Side-chain changes in a minibinder against a Gulosibacter ArsR/SmtB family transcription factor

The target was an ArsR/SmtB family transcription factor from Gulosibacter, possibly a single domain of the protein.

Target sequence: MSNSPALPSPARRGSGFAWPGRVGDEAISADAAAALADALAIVADTARIRILSLLASHDPRPMTVTELTEALGCSQATVSHHLKLLVAAEVVTVERAGNWRLYRPDADALGRLIASVSTHD

Starting binder sequence: SKRRYTREEIEEVAEEFNDLLDELLDVADEYLENDPEFAKEAMEVADEFFQRQDAFARSKDPSKFIDEQIESIFEQIREFIEYIKENAR

Predicted structure:
Amino acid sequence: MSNSPALPSPARRGSGFAWPGRVGDEAISADAAAALADALAIVADTARIRILSLLASHDPRPMTVTELTEALGCSQATVSHHLKLLVAAEVVTVERAGNWRLYRPDADALGRLIASVSTHD
Amino acid sequence: SKRRYTREEIEEVAEEFNDLLDELLDVADEYLENDPEFAKEAMEVADEFFQRQDAFARSKDPSKFIDEQIESIFEQIREFIEYIKENAR
């Protein structure tokens, strides 16, 4: 057995393929698979999962880099780097409030990302 | 001499600050992937620039901050980006 925890999904309407990321009755395209893999790789990181958890626990109030830095005990540069990746993966949003950047989790986007690799349930 | 900046001009400076720091992080990731000691030093230097960005964001007189500090800070960031590119590996 390889080292992946991925589990196959049961076939749905006779196609034999009900893998995450399916759109309609067709298998995932190469481009969509690459985008999904990139987003999953970004989320699959201890520090980035901790950031997502902090943002979710603070929701609906957004957090600044400074607040995340204090909670994590990392440098501002390190936290800013993680946030940049999470925003690029579209699981975190950022908005400007004056001279501040305020970060929020995108719970719908994260849920869709996780559902893309989830078997039926 | 001292200059008063419009809100739009201050916001443009804030965005350029963000863009430069994003570029610094991208360059560090790309060029120092295989040099962890240099990558650590680069992140320590980057943290000082992020602290200056936080000071700008908290400034009660952003026009004065711009007049006195911004061009020097931006030049230092650009110089450090080039330093990484020239001295990587």
């Amino acid at each position: 057995m390889s080292n992946s925890p991925a589990l196959p999904s049961p076939a749905r309407r006779g196609s034999g393929f009900a893998w995450p990321g399916r759109v309609g009755d067709e298998a995932i395209s190469a481009d969509a698979a690459a985008a999904l893999a990139d987003a999953l790789a970004i989320v699959a990181d201890t520090a980035r999962i901790r950031i997502l958890s902090l943002l979710a626990s603070h929701d609906p109030r957004p957090m600044t880099v400074t607040e995340l830095t204090e909670a994590l005990g990392c440098s501002q540069a390190t936290v800013s780097h993680h946030l940049k990746l999470l925003v690029a993966a579209e699981v975190v949003t950022v908005e400007r409030a004056g001279n501040w950047r305020l970060y929020r989790p995108d719970a719908d986007a994260l849920g869709r990302l996780i559902a893309s690799v989830s078997t039926h349930d | 001499s001292k200059r008063r900046y419009t809100r739009e001009e201050i916001e443009e400076v804030a965005e350029e600050f963000n863009d430069l720091l994003d570029e610094l992080l991208d360059v560090a990731d790309e060029y120092l992937e295989n040099d962890p000691e240099f990558a650590k030093e680069a992140m320590e230097v980057a943290d000082e620039f992020f602290q200056r960005q936080d000071a700008f964001a908290r400034s009660k007189d952003p026009s004065k901050f711009i007049d006195e500090q911004i061009e020097s800070i931006f030049e230092q960031i650009r110089e450090f980006i080039e330093y990484i590119k020239e001295n990587a590996r």

All structures and binding outcomes below were predicted computationally, and none was measured.

1. The first candidate combined D22N in helix 1 of the binder with D46 in place of alanine (A46D) in helix 2. Predicted affinity for the target was reduced. The pair removed a negative charge from one helix and added one to the other. Neither the starting binder nor the candidate could be placed reliably on the target, so contacts offered no explanation. The starting sequence remained the working design.

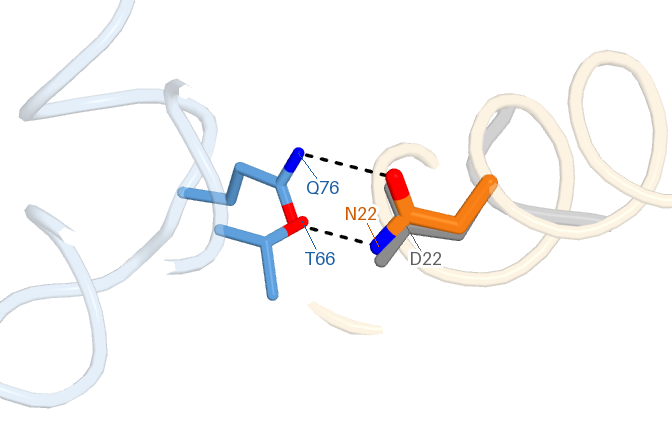
D22N near target T66 and Q76, with the old binder laid onto the new pose and the old side chain in gray, the new one in orange and target residues in blue. Throughout, dashed lines are the polar contacts of just the one model drawn; the text counts only contacts that most of the models share.

2. With E15D in helix 1 and R52Q in helix 2, the target was predicted to be engaged better than by the working design. A credible binding pose emerged, in which D15 lay against R96, on a strand of the target, and formed a salt bridge with it. Q52 made no consistent contact. Either the shorter acid or the removal of a positive charge could have helped, and the two were not tested separately. Both changes were carried forward.

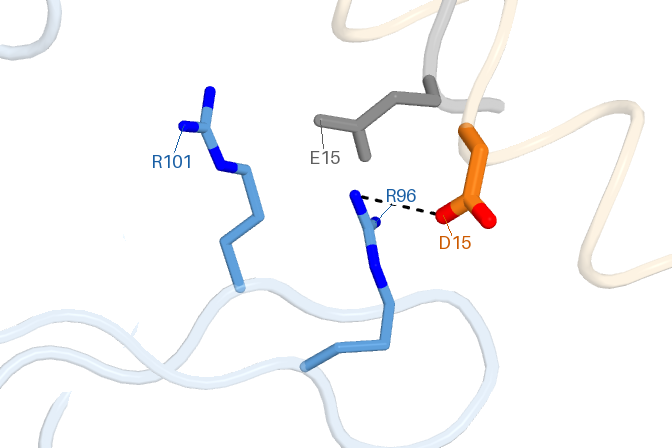
E15D with target R96 and R101.

3. Following A14S in helix 1, the binder was expected to hold the target about as tightly as the working design. A14 had rested against target loop residue N99, whereas the more polar serine only grazed it, and binder E11 lost its contact with target G98. These loop contacts apparently contributed little in this design. A14 was retained.

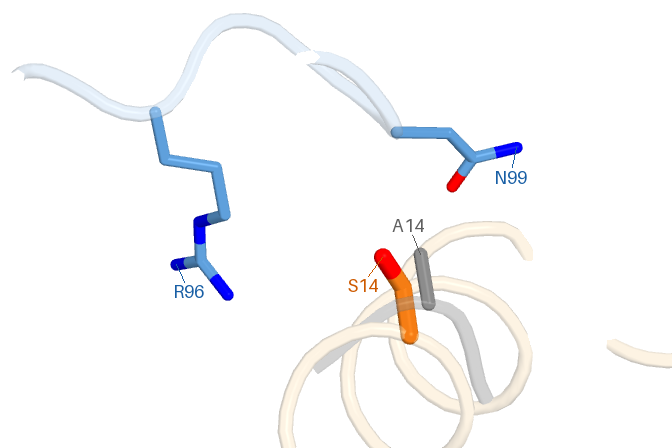
A14S with target R96 and N99.

4. Computed affinity after N18Q in helix 1 was essentially unchanged. The longer amide lay against target R101, as asparagine had. Binder E11 gained contact with target R96, D22 reached target K84, and D15 formed a salt bridge with target R101. Meanwhile, binder A14 and L25 lost contact with target N99 and S80, respectively. The gains and losses may have offset one another, and the change was not adopted.

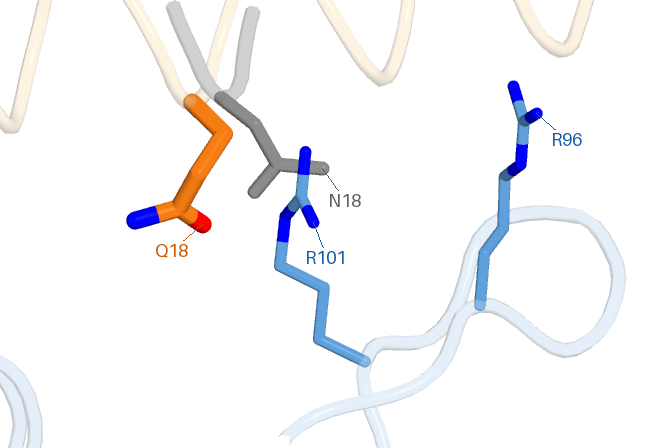
N18Q with target R96 and R101.

5. With L25N in helix 1 and D47T in helix 2, modelled engagement was far worse than for the working design, and no reliable pose remained. L25 had lain against S80, H81 and K84 on a target helix. D47 had contacted target S75 and hydrogen-bonded to the backbone of Q76 and A77 at the start of that helix, where exposed amide groups typically favor a carboxylate. Losing either the nonpolar packing or this charged acceptor could have accounted for the result. Both changes were discarded.

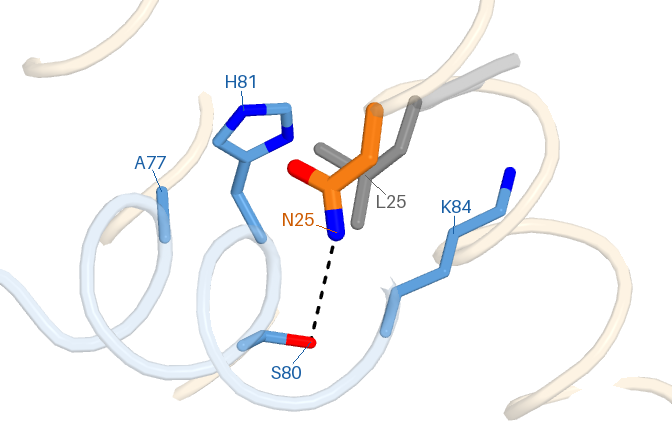
L25N with target A77, S80, H81 and K84.

6. Following F50L in helix 2, the binder was predicted to bind far less tightly. The phenyl ring had covered target Q76, A77 and S80, and with leucine there was no dependable pose. Because leucine is also hydrophobic, the result suggested that this surface needed the size or flat shape of the ring. F50 was retained.

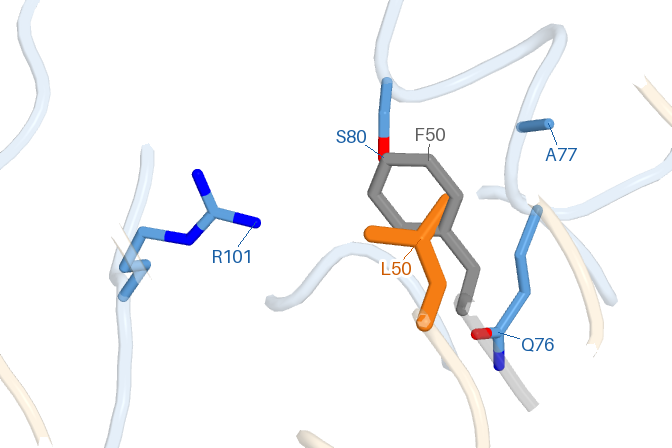
F50L with target Q76, A77, S80 and R101.

7. Predicted affinity after D15Q and D22E, both in helix 1, was greatly reduced. In the working design, D15 formed a salt bridge with target R96 and D22 formed one with target R101. The candidate neutralized the first acid and lengthened the second, and it could no longer be positioned with confidence. Disturbed pairing with the arginines was a plausible cause, although neither change could be singled out. Neither was kept.

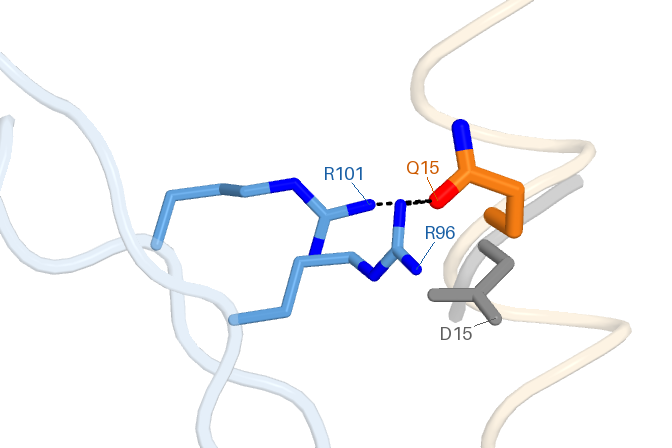
D15Q with target R96 and R101.

8. With F50Q in helix 2, the target was predicted to be engaged far worse than by the working design. The ring's packing against target Q76, A77 and S80 again gave way to an uncertain pose. A flexible polar side chain was thus no more of a substitute than leucine, which supported a need for a broad aromatic surface. The working design stayed as it was.

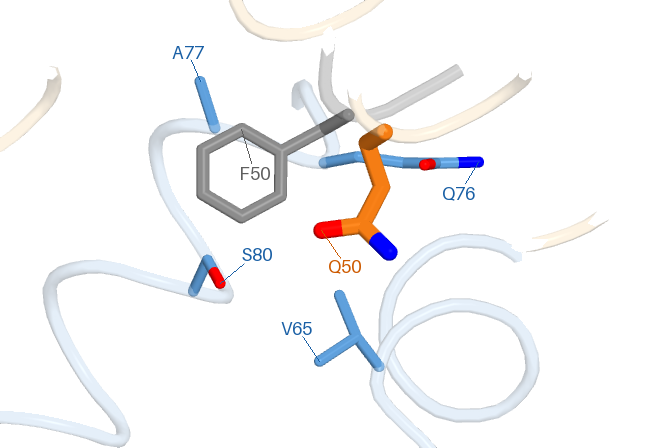
F50Q with target V65, Q76, A77 and S80.

9. Following N18Y in helix 1, the binder was expected to bind far more tightly. Asparagine had contacted only target R101, whereas tyrosine lay against both W100 and R101 and hydrogen-bonded to the R101 backbone. Binder D19 also gained a salt bridge with that arginine. Since glutamine had made little difference here, the benefit probably came from a rigid ring that offered both a packing surface and a hydroxyl group. The change entered the working design.

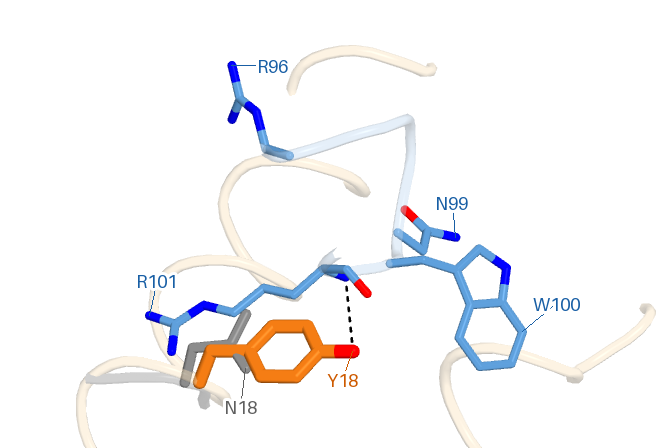
N18Y with target R96, N99, W100 and R101.

10. Modelled affinity after D29L in helix 1 and A57Y in helix 2 was sharply reduced. L29 still touched target H81 but could not make the aspartate's hydrogen bond. Y57 kept the alanine's contact with target W100 and added packing and a backbone hydrogen bond at N99. However, binder Y18 lost both its W100 contact and its hydrogen bond to the target R101 backbone, and D15 replaced D19 as that arginine's salt-bridge partner. The added ring may have disturbed Y18, though the lost bond to H81 could also have mattered. Both changes were dropped.

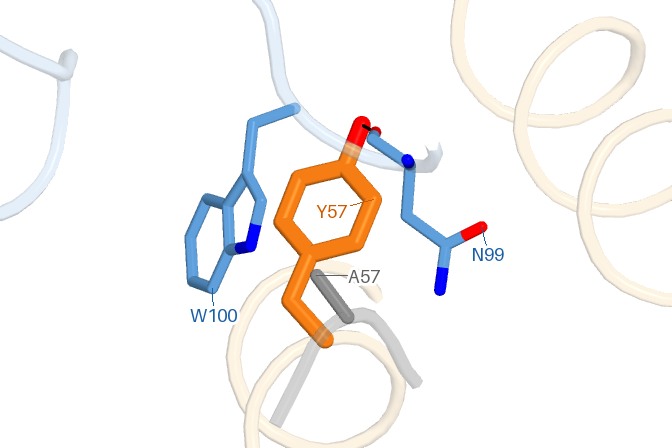
A57Y with target N99 and W100.

11. With Q51H in helix 2, predicted engagement was about as good as for the working design. Glutamine had only brushed target Q76, while histidine packed against it and formed a hydrogen bond. The new bond brought no evident benefit, perhaps because it merely replaced bonds to water at the edge of the interface. Q51 was retained.

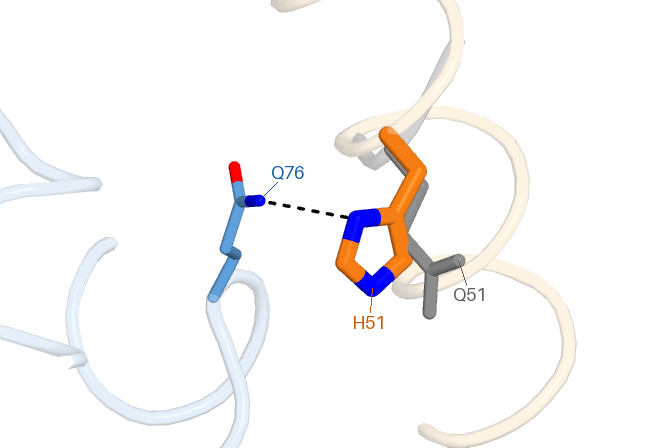
Q51H with target Q76.

12. Following D29E in helix 1 and Q51L in helix 2, the binder was predicted to bind less tightly. E29 preserved the packing and hydrogen bond with target H81, and L51 was as marginal a neighbor of target Q76 as glutamine had been. The contacts therefore did not explain the decline. Neither change was carried forward.

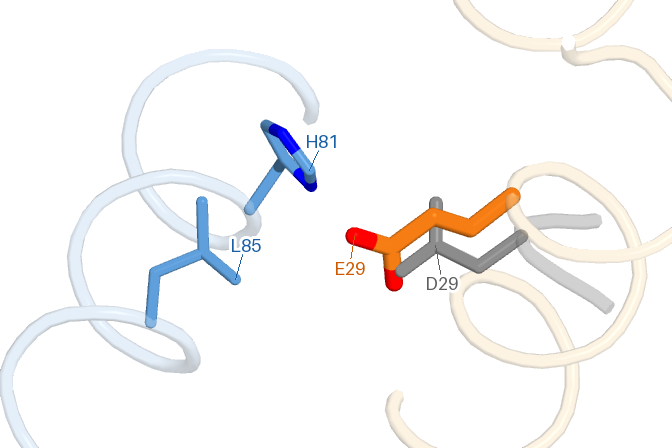
D29E with target H81 and L85.

13. Computed affinity after R58V in helix 2 was reduced. Both side chains contacted target W100, and binder L25 gained a contact with target H81, so no lost contact accounted for the result. Arginine's long chain and cationic tip may have suited the indole ring better, and β-branched valine is also less favorable in a helix. R58 was retained.

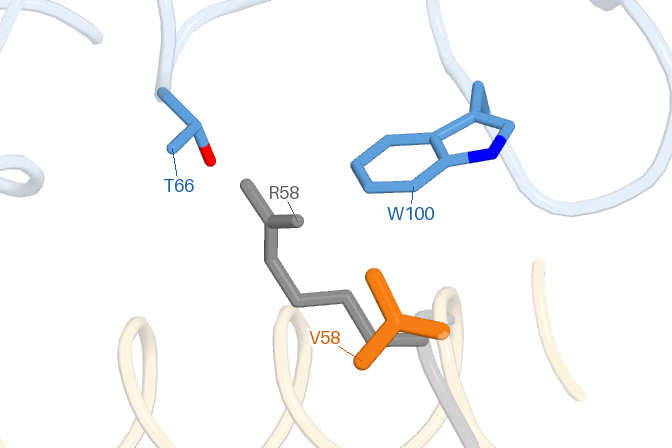
R58V with target T66 and W100.

14. With L25Q and D29E, both in helix 1, the target was predicted to be engaged far worse than by the working design. L25 had packed against target S80 and K84. Q25 kept the S80 contact and hydrogen-bonded to S80 and the A77 backbone, but no longer lay against K84. E29 preserved the interactions with target H81, and binder D22 gained a backbone hydrogen bond with target K84. D29E had accompanied a smaller decline in candidate 12, which suggested, without proving, that polar bonds were a poor exchange for leucine's nonpolar packing. Both changes were discarded.

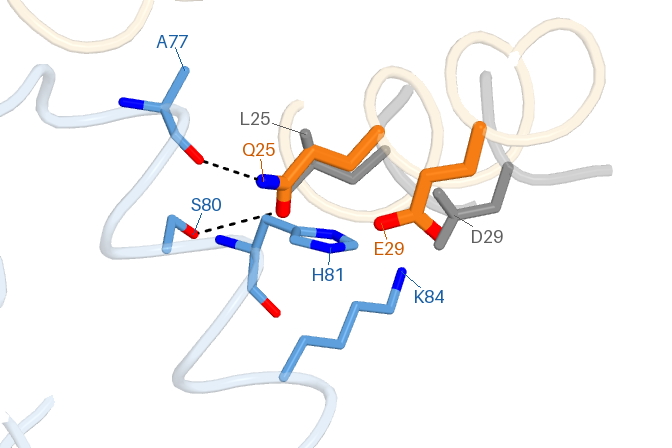
L25Q and D29E with target A77, S80, H81 and K84.

15. Following M43F in helix 2, the binder was expected to hold the target less tightly. Methionine had contacted target A77, and phenylalanine reached H81 as well. The wider contact did not explain the decline, although a rigid ring may have fitted this space less comfortably than a flexible chain. M43 was retained.

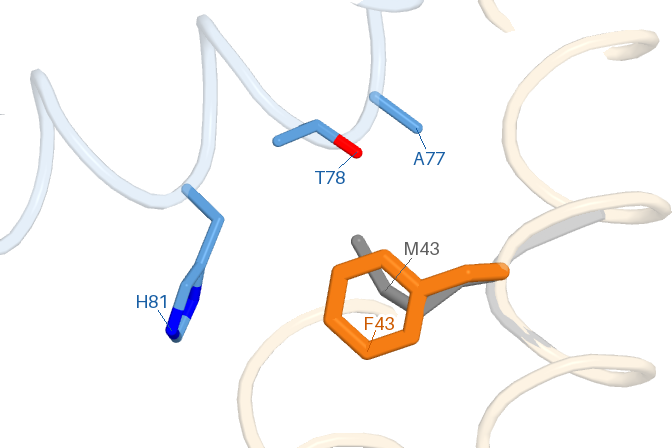
M43F with target A77, T78 and H81.

16. Predicted affinity after D15E and A28I, both in helix 1, was improved. The restored glutamate only grazed target R96, without the aspartate's salt bridge, and neither alanine nor isoleucine at position 28 made consistent contact with the target. The gain was not explained by these contacts and could not be assigned to either change. It did indicate that the salt bridge from position 15 was dispensable in this context. Both changes were kept.

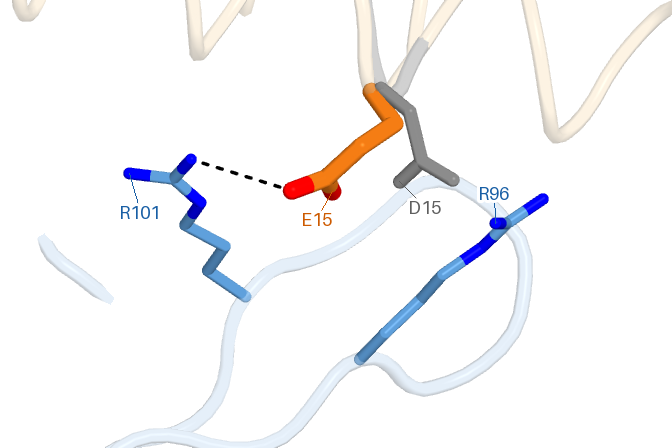
D15E with target R96 and R101.

Candidate 16 was the best design overall. It differed from the starting binder by N18Y, A28I and R52Q, had a confidently modelled interface, and was predicted to bind far more tightly.

Final binder sequence: SKRRYTREEIEEVAEEFYDLLDELLDVIDEYLENDPEFAKEAMEVADEFFQQQDAFARSKDPSKFIDEQIESIFEQIREFIEYIKENAR

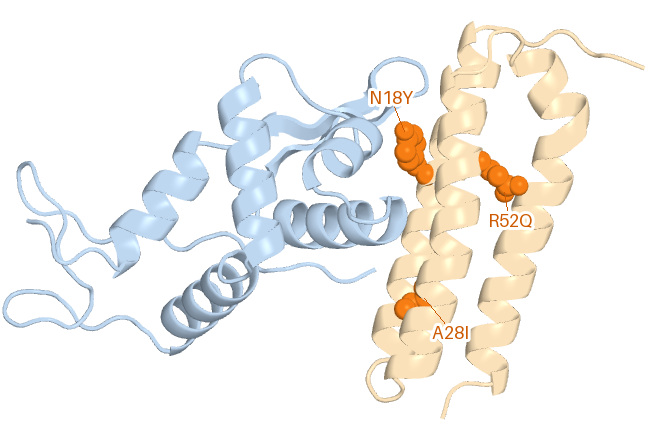
The final complex, with the target in pale blue, the binder in pale orange and side chains that differ from the start as orange spheres.

Taken together, the predictions favored an aromatic binder residue on each of two target surfaces. F50 covered Q76, A77 and S80 on the target helix, and neither leucine nor glutamine could replace it. Y18 packed against target W100 and R101 and bonded to the R101 backbone, giving the clearest gain from a single change. Around these, the predictions favored flexible M43 beside target A77 and long R58 beside target W100. Nonpolar L25 against target S80, H81 and K84 and small A57 beside target N99 and W100 also appeared preferable, although both were changed only in pairs.

Acidic binder residues supplied much of the polar interface in the final model. E11 paired with target R96, D19 and D22 with R101, and D26 with K84. D29 hydrogen-bonded to target H81, D47 to the backbone of Q76 and A77, and D54 to T66. None of these acids was tested alone. The predictions argued against removing the ring at binder position 50 or placing a ring at 43 or valine at 58 and, less certainly, against polar side chains at 25 or added bulk at 57. Extra contacts alone did not reliably improve predicted binding, particularly when existing packing was lost.